# Minibinder design against a putative restriction endonuclease domain-containing protein from Cyanophyceae

Target sequence: MIANPETLYLTPDEYLSCEEKSDIKHEYRQGEVYAVAGASNNHVLIAVNVITLLRNHLRGKGCRVYASDTKVKIESVNTYYYPDIAISCDERDRNLTQYICHPCLIIEVLSDSTEAFDRGDKFADYRRLESLKEYVLISQNTKRVDTFSKNEQEQWLLQSYQESEQLTLNTLEFSCLVSDIYEDITEPNE

Starting binder: RLPVRFHLLDDDDGDGDDPNLVPVRIVVFDAGDGNEANGVSVNLRVSSRQAFIDAAFAFSKEVL

Computed backbone of the complex, before any changes:
Amino acid sequence: MIANPETLYLTPDEYLSCEEKSDIKHEYRQGEVYAVAGASNNHVLIAVNVITLLRNHLRGKGCRVYASDTKVKIESVNTYYYPDIAISCDERDRNLTQYICHPCLIIEVLSDSTEAFDRGDKFADYRRLESLKEYVLISQNTKRVDTFSKNEQEQWLLQSYQESEQLTLNTLEFSCLVSDIYEDITEPNE
Amino acid sequence: RLPVRFHLLDDDDGDGDDPNLVPVRIVVFDAGDGNEANGVSVNLRVSSRQAFIDAAFAFSKEVL
């Protein structure tokens, strides 16, 4: 492949070094960087609800809950993304400081500006992770959760959960009310 | 998310204050648009590869 001589290719080490000093987040893919907008308060509150539920459930079970400042490295496509939440039960991730490589579950809280990417190309890249068993998309526009779970035949099964239903994440043997994910969330127009 | 692009420019007029500085362009644009020409950009002269990268990260913050 002939590199474009007019465009700078950032190396992963250059990206990680600059990202460590940066006041805003950038995602990285194959030499290019992407500035990431900060989350709204409701986005953050939903993430806090989910982290709390999972942290309590996973206590003592050898898994770690990572919040939005931890990157996931996808080596096969030379990519670093910031999920809102990632779960890793893999010992190989325990000694890493700037990212993890082997999450079993990733959760994204959707915004209007990110939904197409999170459902499309981001999920396609995440599926390259051999460790990944579930991918969870939490809507902000409605109280709805979509899960994609990998089965024994390497197929991804979509399940959708509404506010009145109980969410099940089989990878973690975890269940909660969908309504608990949206606890204390304020309507935007109030 | 906003792509950030790093362009090296030709030194086309050569009358900058310091001949050791390299002309560059940083572009930040909307990923949904995909059209770099519609993005916000800055032309700079930088002293090194690291200065270029630092400037791009700083500029992306200003645009965001």

All structures and mutation effects here were computed by modelling the complex, not measured.

## 1. L2I/P3N/R5Y/F57D

In the binder's first strand, Leu2 made a backbone hydrogen bond with target Ala35, Pro3 rested on Tyr34, and Arg5 formed a salt bridge with Glu32. Helix residue Phe57 packed against target Leu10, Cys18, His26 and Val33.

Predicted affinity decreased sharply, and no reliable binding mode emerged. Placing a charge in a largely nonpolar patch was a plausible cause, though no mutation was isolated.

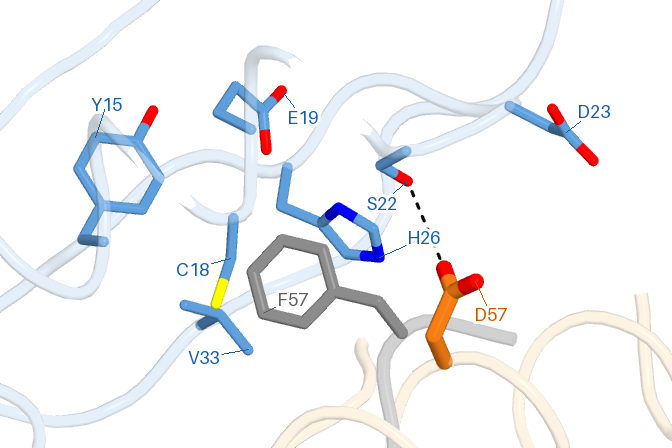
F57D near target Cys18, His26 and Val33, with the old side chain gray, the new one orange and target residues blue. Throughout, dashed lines are the polar contacts of just the one model drawn; some don't hold up in repeat predictions, and the text doesn't count them.

## 2. L2W/R49A/F52L/K61V

Binder Leu2 paired with target Ala35. On the helix, Arg49 touched target Leu8, hydrogen-bonded to Tyr9's backbone and formed a salt bridge with Glu14. Phe52 touched target Leu8, while Lys61 lay against Ile24 and paired with Asp23.

The result was a large predicted loss. Trp2 added packing on target Ala35, but both helix salt bridges disappeared, as did backbone bonds to target Glu6 and Leu8. Weaker anchoring of both helix and strand may have contributed.

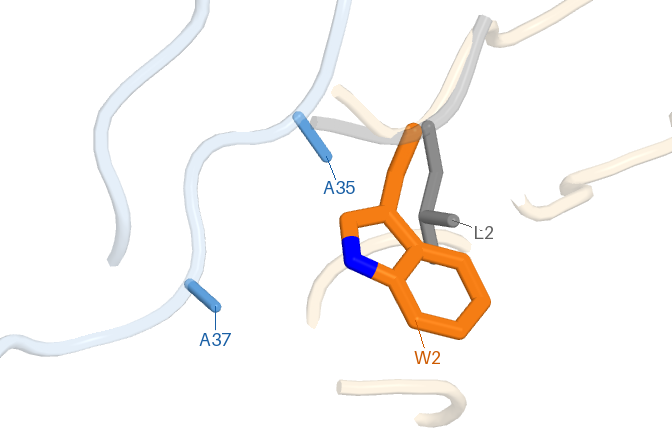
L2W beside target Ala35 and Ala37.

## 3. L2Q/H7Y/F52L/F57S

On the strand, Leu2 bonded to target Ala35 and His7 grazed Glu6 and Thr7. The helix's Phe52 and Phe57 covered target Leu8 and the patch around Cys18, respectively.

Predicted affinity decreased greatly, leaving the binder's placement uncertain. Removing two aromatic rings probably stripped away nonpolar packing, although the strand mutations could also have mattered.

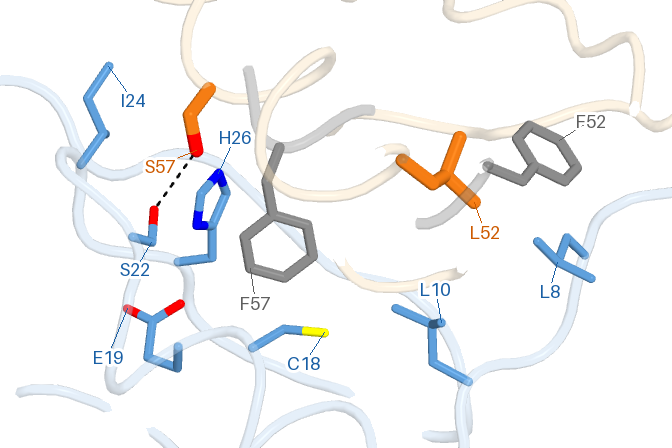
F57S and F52L with target Leu8, Leu10, Cys18 and His26.

## 4. F52L

Alone this time, the mutation replaced the helix phenylalanine that touched target Leu8.

It brought a predicted loss. Leu52 still reached that residue, and binder Phe57 added contact with target Glu19, so the contacts offered no clear explanation. The larger ring may have filled the space better.

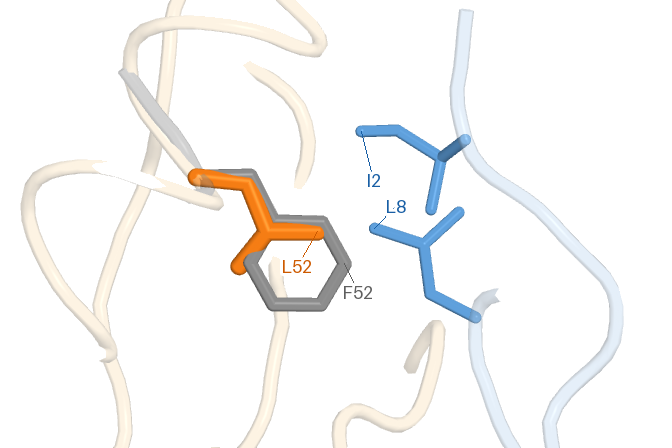
F52L next to target Ile2 and Leu8.

## 5. L2A/R49N/S60D/L64I

Binder Leu2 paired with target Ala35, Arg49 with Tyr9 and Glu14, and Ser60 with His26. The terminal Leu64 packed against target Ile24, Val36 and Ala37.

A steep predicted loss followed, without a dependable model of the complex. Asparagine could not replace Arg49's salt bridge, and Asp60 added negative charge near an acidic surface. Either might have contributed.

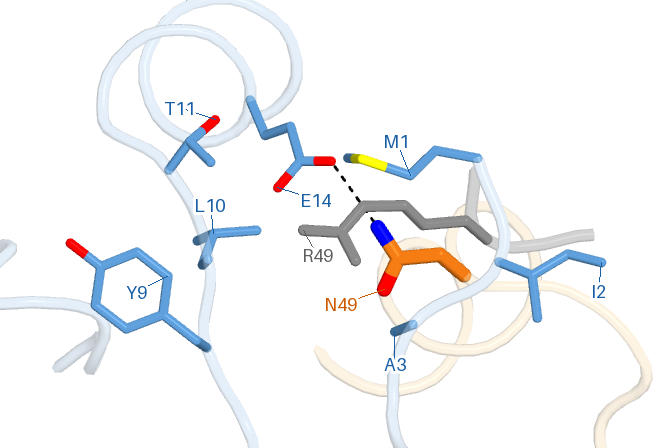
R49N near target Tyr9, Thr11 and Glu14.

## 6. F6N

Strand residue Phe6 made a backbone hydrogen bond with target Leu8 and packed against Leu8, Leu10 and Val33.

This single mutation caused a large decrease in predicted affinity, and the model could not place the binder with confidence. A small polar amide was probably a poor match for three hydrophobic neighbors.

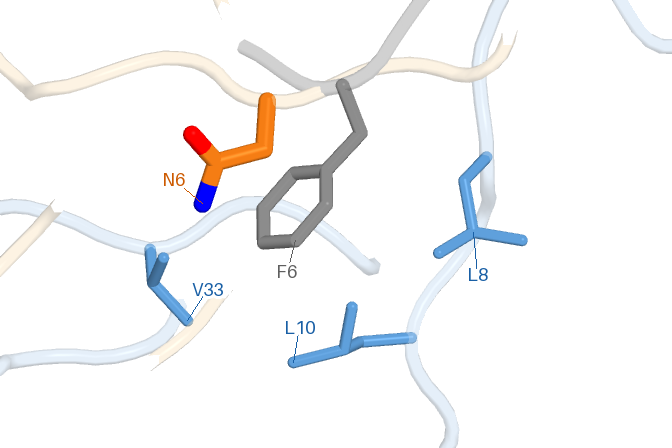
F6N overlaid on the earlier design's pose, with target Leu8, Leu10 and Val33.

## 7. I53A

From the binder's helix, Ile53 contacted target Leu8, Leu10, Glu14 and Cys18.

Predicted affinity decreased drastically, and no convincing complex formed. Alanine suits helices, so the likelier problem was the gap left where a branched side chain had met the target.

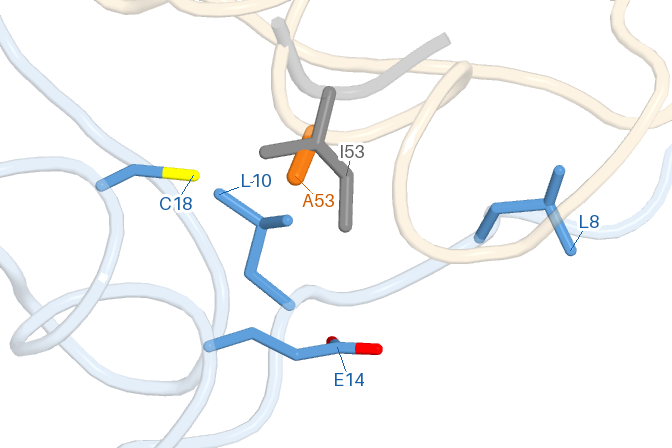
I53A among target Leu8, Leu10, Glu14 and Cys18.

## 8. L64K

The binder's last residue, Leu64, sat against target Ile24, Val36 and Ala37.

The variant showed a predicted loss. Lys64 only brushed target Ile24, Val36 and Gly38, suggesting that a flexible, charged side chain covered this nonpolar spot poorly.

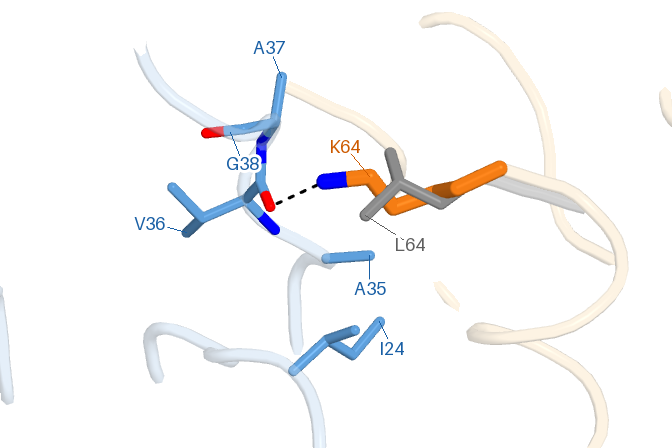
L64K near target Ile24, Val36, Ala37 and Gly38.

## 9. R1I/V4L/R5H/F6R

At the binder's N-terminus, Arg1 lay on target Tyr34 and Phe117. Along the strand, Val4 paired with target Val33, Arg5 with Glu32, and Phe6 occupied the Leu8, Leu10 and Val33 cluster.

The predicted loss was severe, with no trustworthy pose. Arginine in that hydrophobic cluster was a likely liability, consistent with F6N, but the four effects could not be separated.

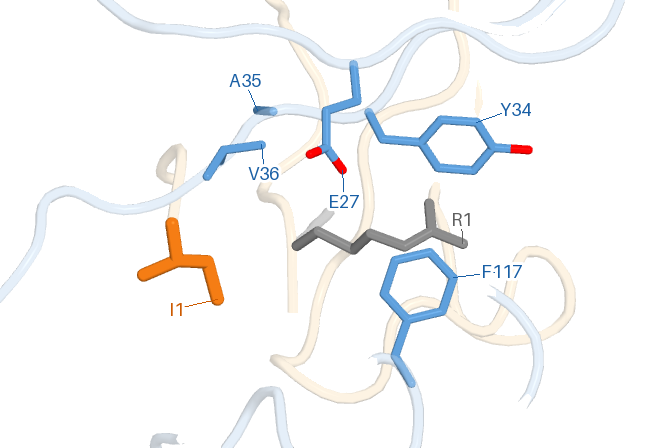
R1I overlaid on the earlier design's pose, near target Glu27, Tyr34 and Phe117.

## 10. F6L

Leucine replaced the strand's Phe6, which touched target Leu8, Leu10 and Val33.

Predicted affinity increased, making this the best design so far. Leu6 kept the backbone bond and the packing on both target leucines but lost Val33, while binder His7 gained a hydrogen bond to target Thr7. A smaller, still hydrophobic side chain may have let the strand settle more comfortably. F6L was carried forward.

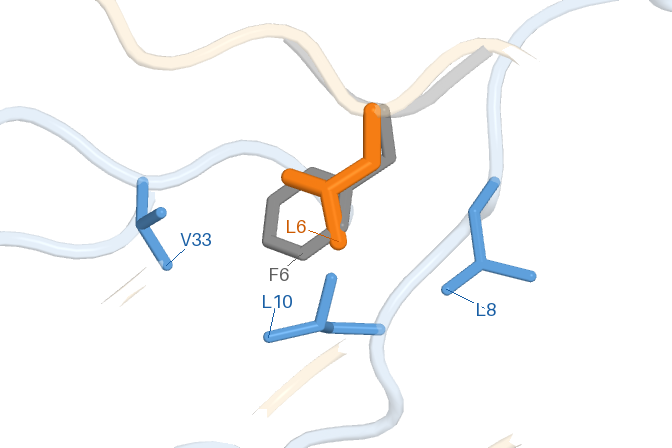
F6L with target Leu8, Leu10 and Val33.

## 11. D10E

Asp10, in a binder loop, made only glancing contact with target Ile2.

Predicted affinity was essentially unchanged, and the variant was not kept. Glu10 made no stable target contact, as might be expected of a conservative swap at the interface's fringe.

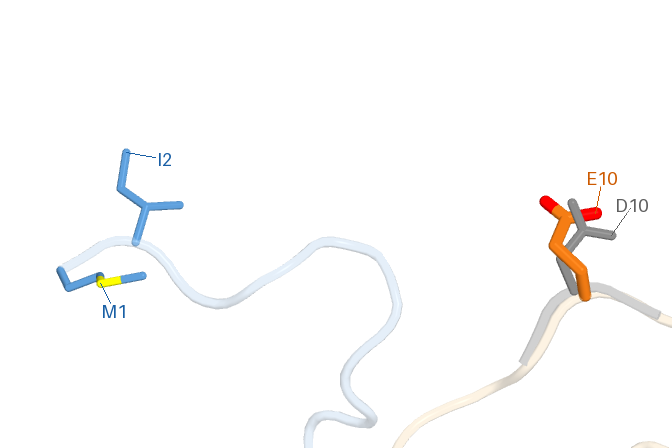
D10E near target Met1 and Ile2.

## 12. P3L/L8Y/D10E/D15P

On the strand, Pro3 rested on target Tyr34, and binder Leu8 made a backbone bond with target Glu6. In the loop, Asp10 skimmed target Ile2, while Asp15 had no lasting contact.

Together the mutations gave a predicted gain over the F6L design, and all four were carried forward. Leu3 packed against target Glu32 and Tyr34, and Tyr8 kept the backbone bond while adding packing on target Glu6 and Leu8. Binder Arg5 and Ala31 also reached target Thr7 and Tyr34, respectively, though Arg49 lost its packing on Glu14.

Since Glu10 and Pro15 stayed off the target, broader strand packing was the likeliest explanation, but neither strand mutation was tested alone.

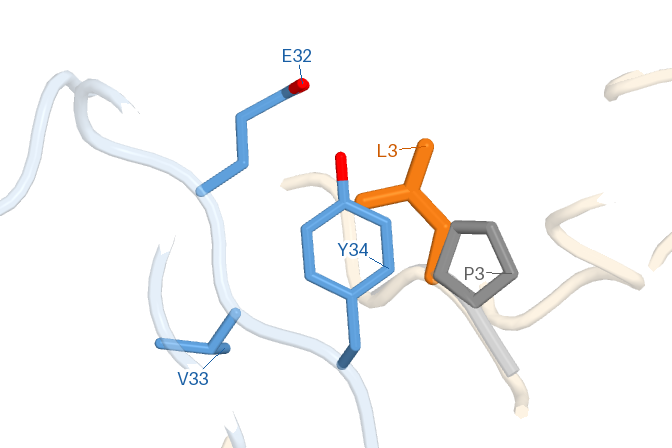
P3L beside target Glu32, Val33 and Tyr34.

## 13. F57Y

This mutation added a hydroxyl to the helix's Phe57, which contacted target Leu10, Cys18, His26 and Val33.

Predicted affinity held about level, so Phe57 stayed. Tyr57 retained target Cys18 and His26, gained Ser22 and hydrogen-bonded to Glu19, but left Leu10 and Val33. The polar gains apparently offset the lost hydrophobic packing.

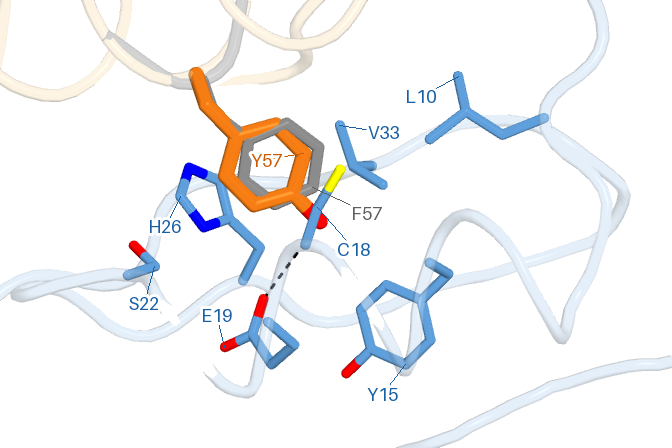
F57Y among target Cys18, Glu19, Ser22 and His26.

## 14. R1K/H7M/K61R/L64N

Binder Arg1 lay on target Tyr34 and Phe117, and His7 hydrogen-bonded to Thr7. At the other end, Lys61 met target Asp23 and Ile24, and Leu64 covered Ile24, Val36 and Ala37.

Against the best design so far, predicted affinity decreased. Lys1 added a salt bridge to target Glu27 and Arg61 preserved the one to Asp23. However, Met7 lost the hydrogen bond, Asn64 touched only Ile24, and the helix lost some packing on target Leu10 and Val33. Those losses probably outweighed the new charge pair.

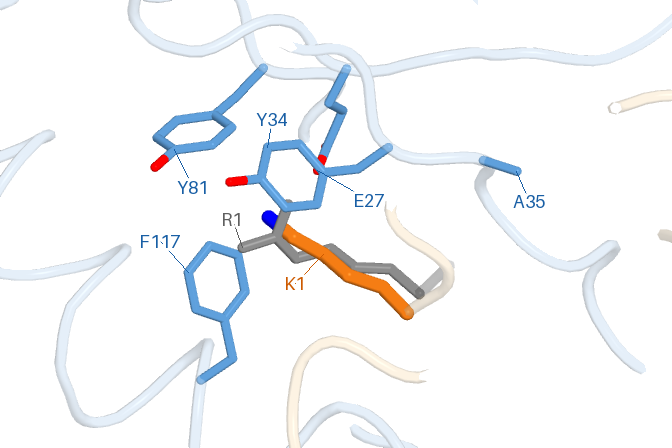
R1K near target Glu27, Tyr34 and Phe117.

## 15. L3R/H7F/Y8A/F52L

Along the strand, Leu3 touched target Glu32 and Tyr34, His7 bonded to Thr7, and Tyr8 packed on Glu6 and Leu8. The helix's Phe52 also touched target Leu8.

This combination produced a predicted loss. Arg3 formed a salt bridge with target Glu32 and a hydrogen bond to Tyr34, but Phe7 traded the Thr7 bond for packing on Pro5, and Ala8 stopped packing on Glu6. Target Leu8 lost binder Arg49 and Ile53 and scarcely met Leu52. Thinner coverage there was a plausible cause, and F52L had already been unfavorable alone.

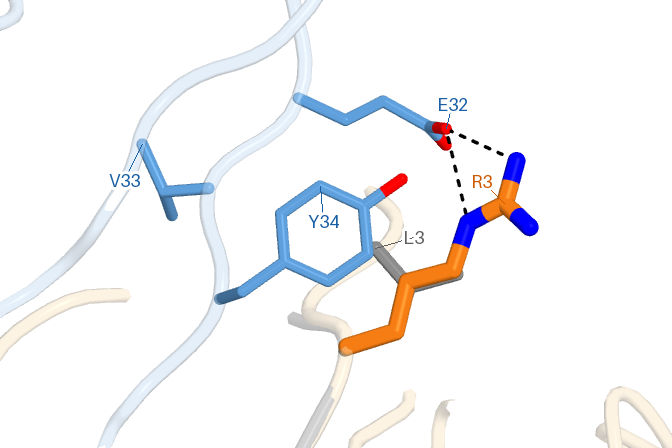
L3R beside target Glu32, Val33 and Tyr34.

## 16. L3M/H7L/Y8V/K61L

The strand's Leu3, His7 and Tyr8 met target Glu32 and Tyr34, Thr7, and Glu6 and Leu8, respectively. Helix residue Lys61 contacted target Asp23 and Ile24.

Predicted affinity decreased. Met3 preserved leucine's contacts, but Leu7 packed on target Pro5 and Thr7 without a hydrogen bond, Val8 kept only its backbone bond, and Leu61 lost the salt bridge. These nonpolar replacements seemingly gave up more than they added.

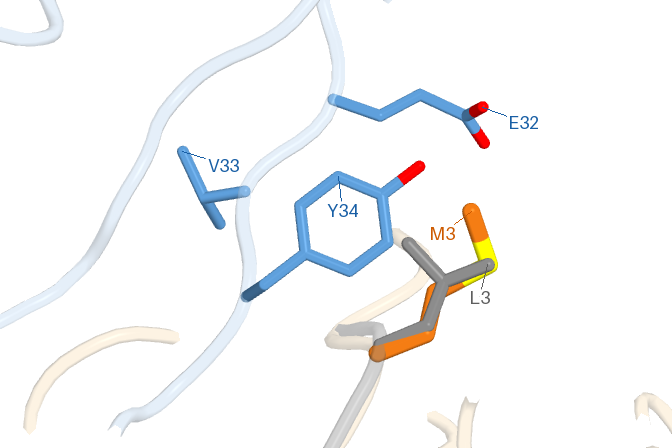
L3M beside target Glu32, Val33 and Tyr34.

## The best design

The best design came from variant 12 and carried P3L/F6L/L8Y/D10E/D15P. It had a confidently modelled interface and a large predicted gain over the start.

Final binder: RLLVRLHYLEDDDGPGDDPNLVPVRIVVFDAGDGNEANGVSVNLRVSSRQAFIDAAFAFSKEVL

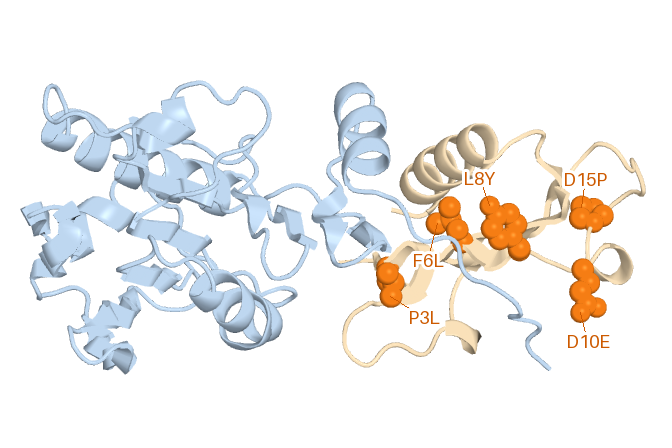
The final complex, with the target pale blue, the binder pale orange and mutated side chains as orange spheres.

## What the target wants

The predictions favored a binder strand whose positions 2, 4, 6 and 8 made backbone bonds with target Ala35, Val33, Leu8 and Glu6, alongside a helix covering the hydrophobic patch around target Leu8, Leu10 and Cys18. Binder position 6 did best with leucine, 52 with phenylalanine and 53 with isoleucine, while 57 accepted phenylalanine or tyrosine. Leu64 suited the nonpolar spot at target Ile24 and Val36. Leu3 and Tyr8 were favored as part of a group.

Around this core, the best design kept binder Arg5, Arg49 and Lys61 paired with target Glu32, Glu14 and Asp23, and His7 and Ser60 hydrogen-bonded to Thr7 and His26, though these were changed only in combinations. The predictions argued against polar or charged residues at binder positions 6 and 64, smaller side chains at 52 and 53, and, less directly, small polar ones at 57. New salt bridges at the edge did not rescue variants that also gave up hydrophobic packing.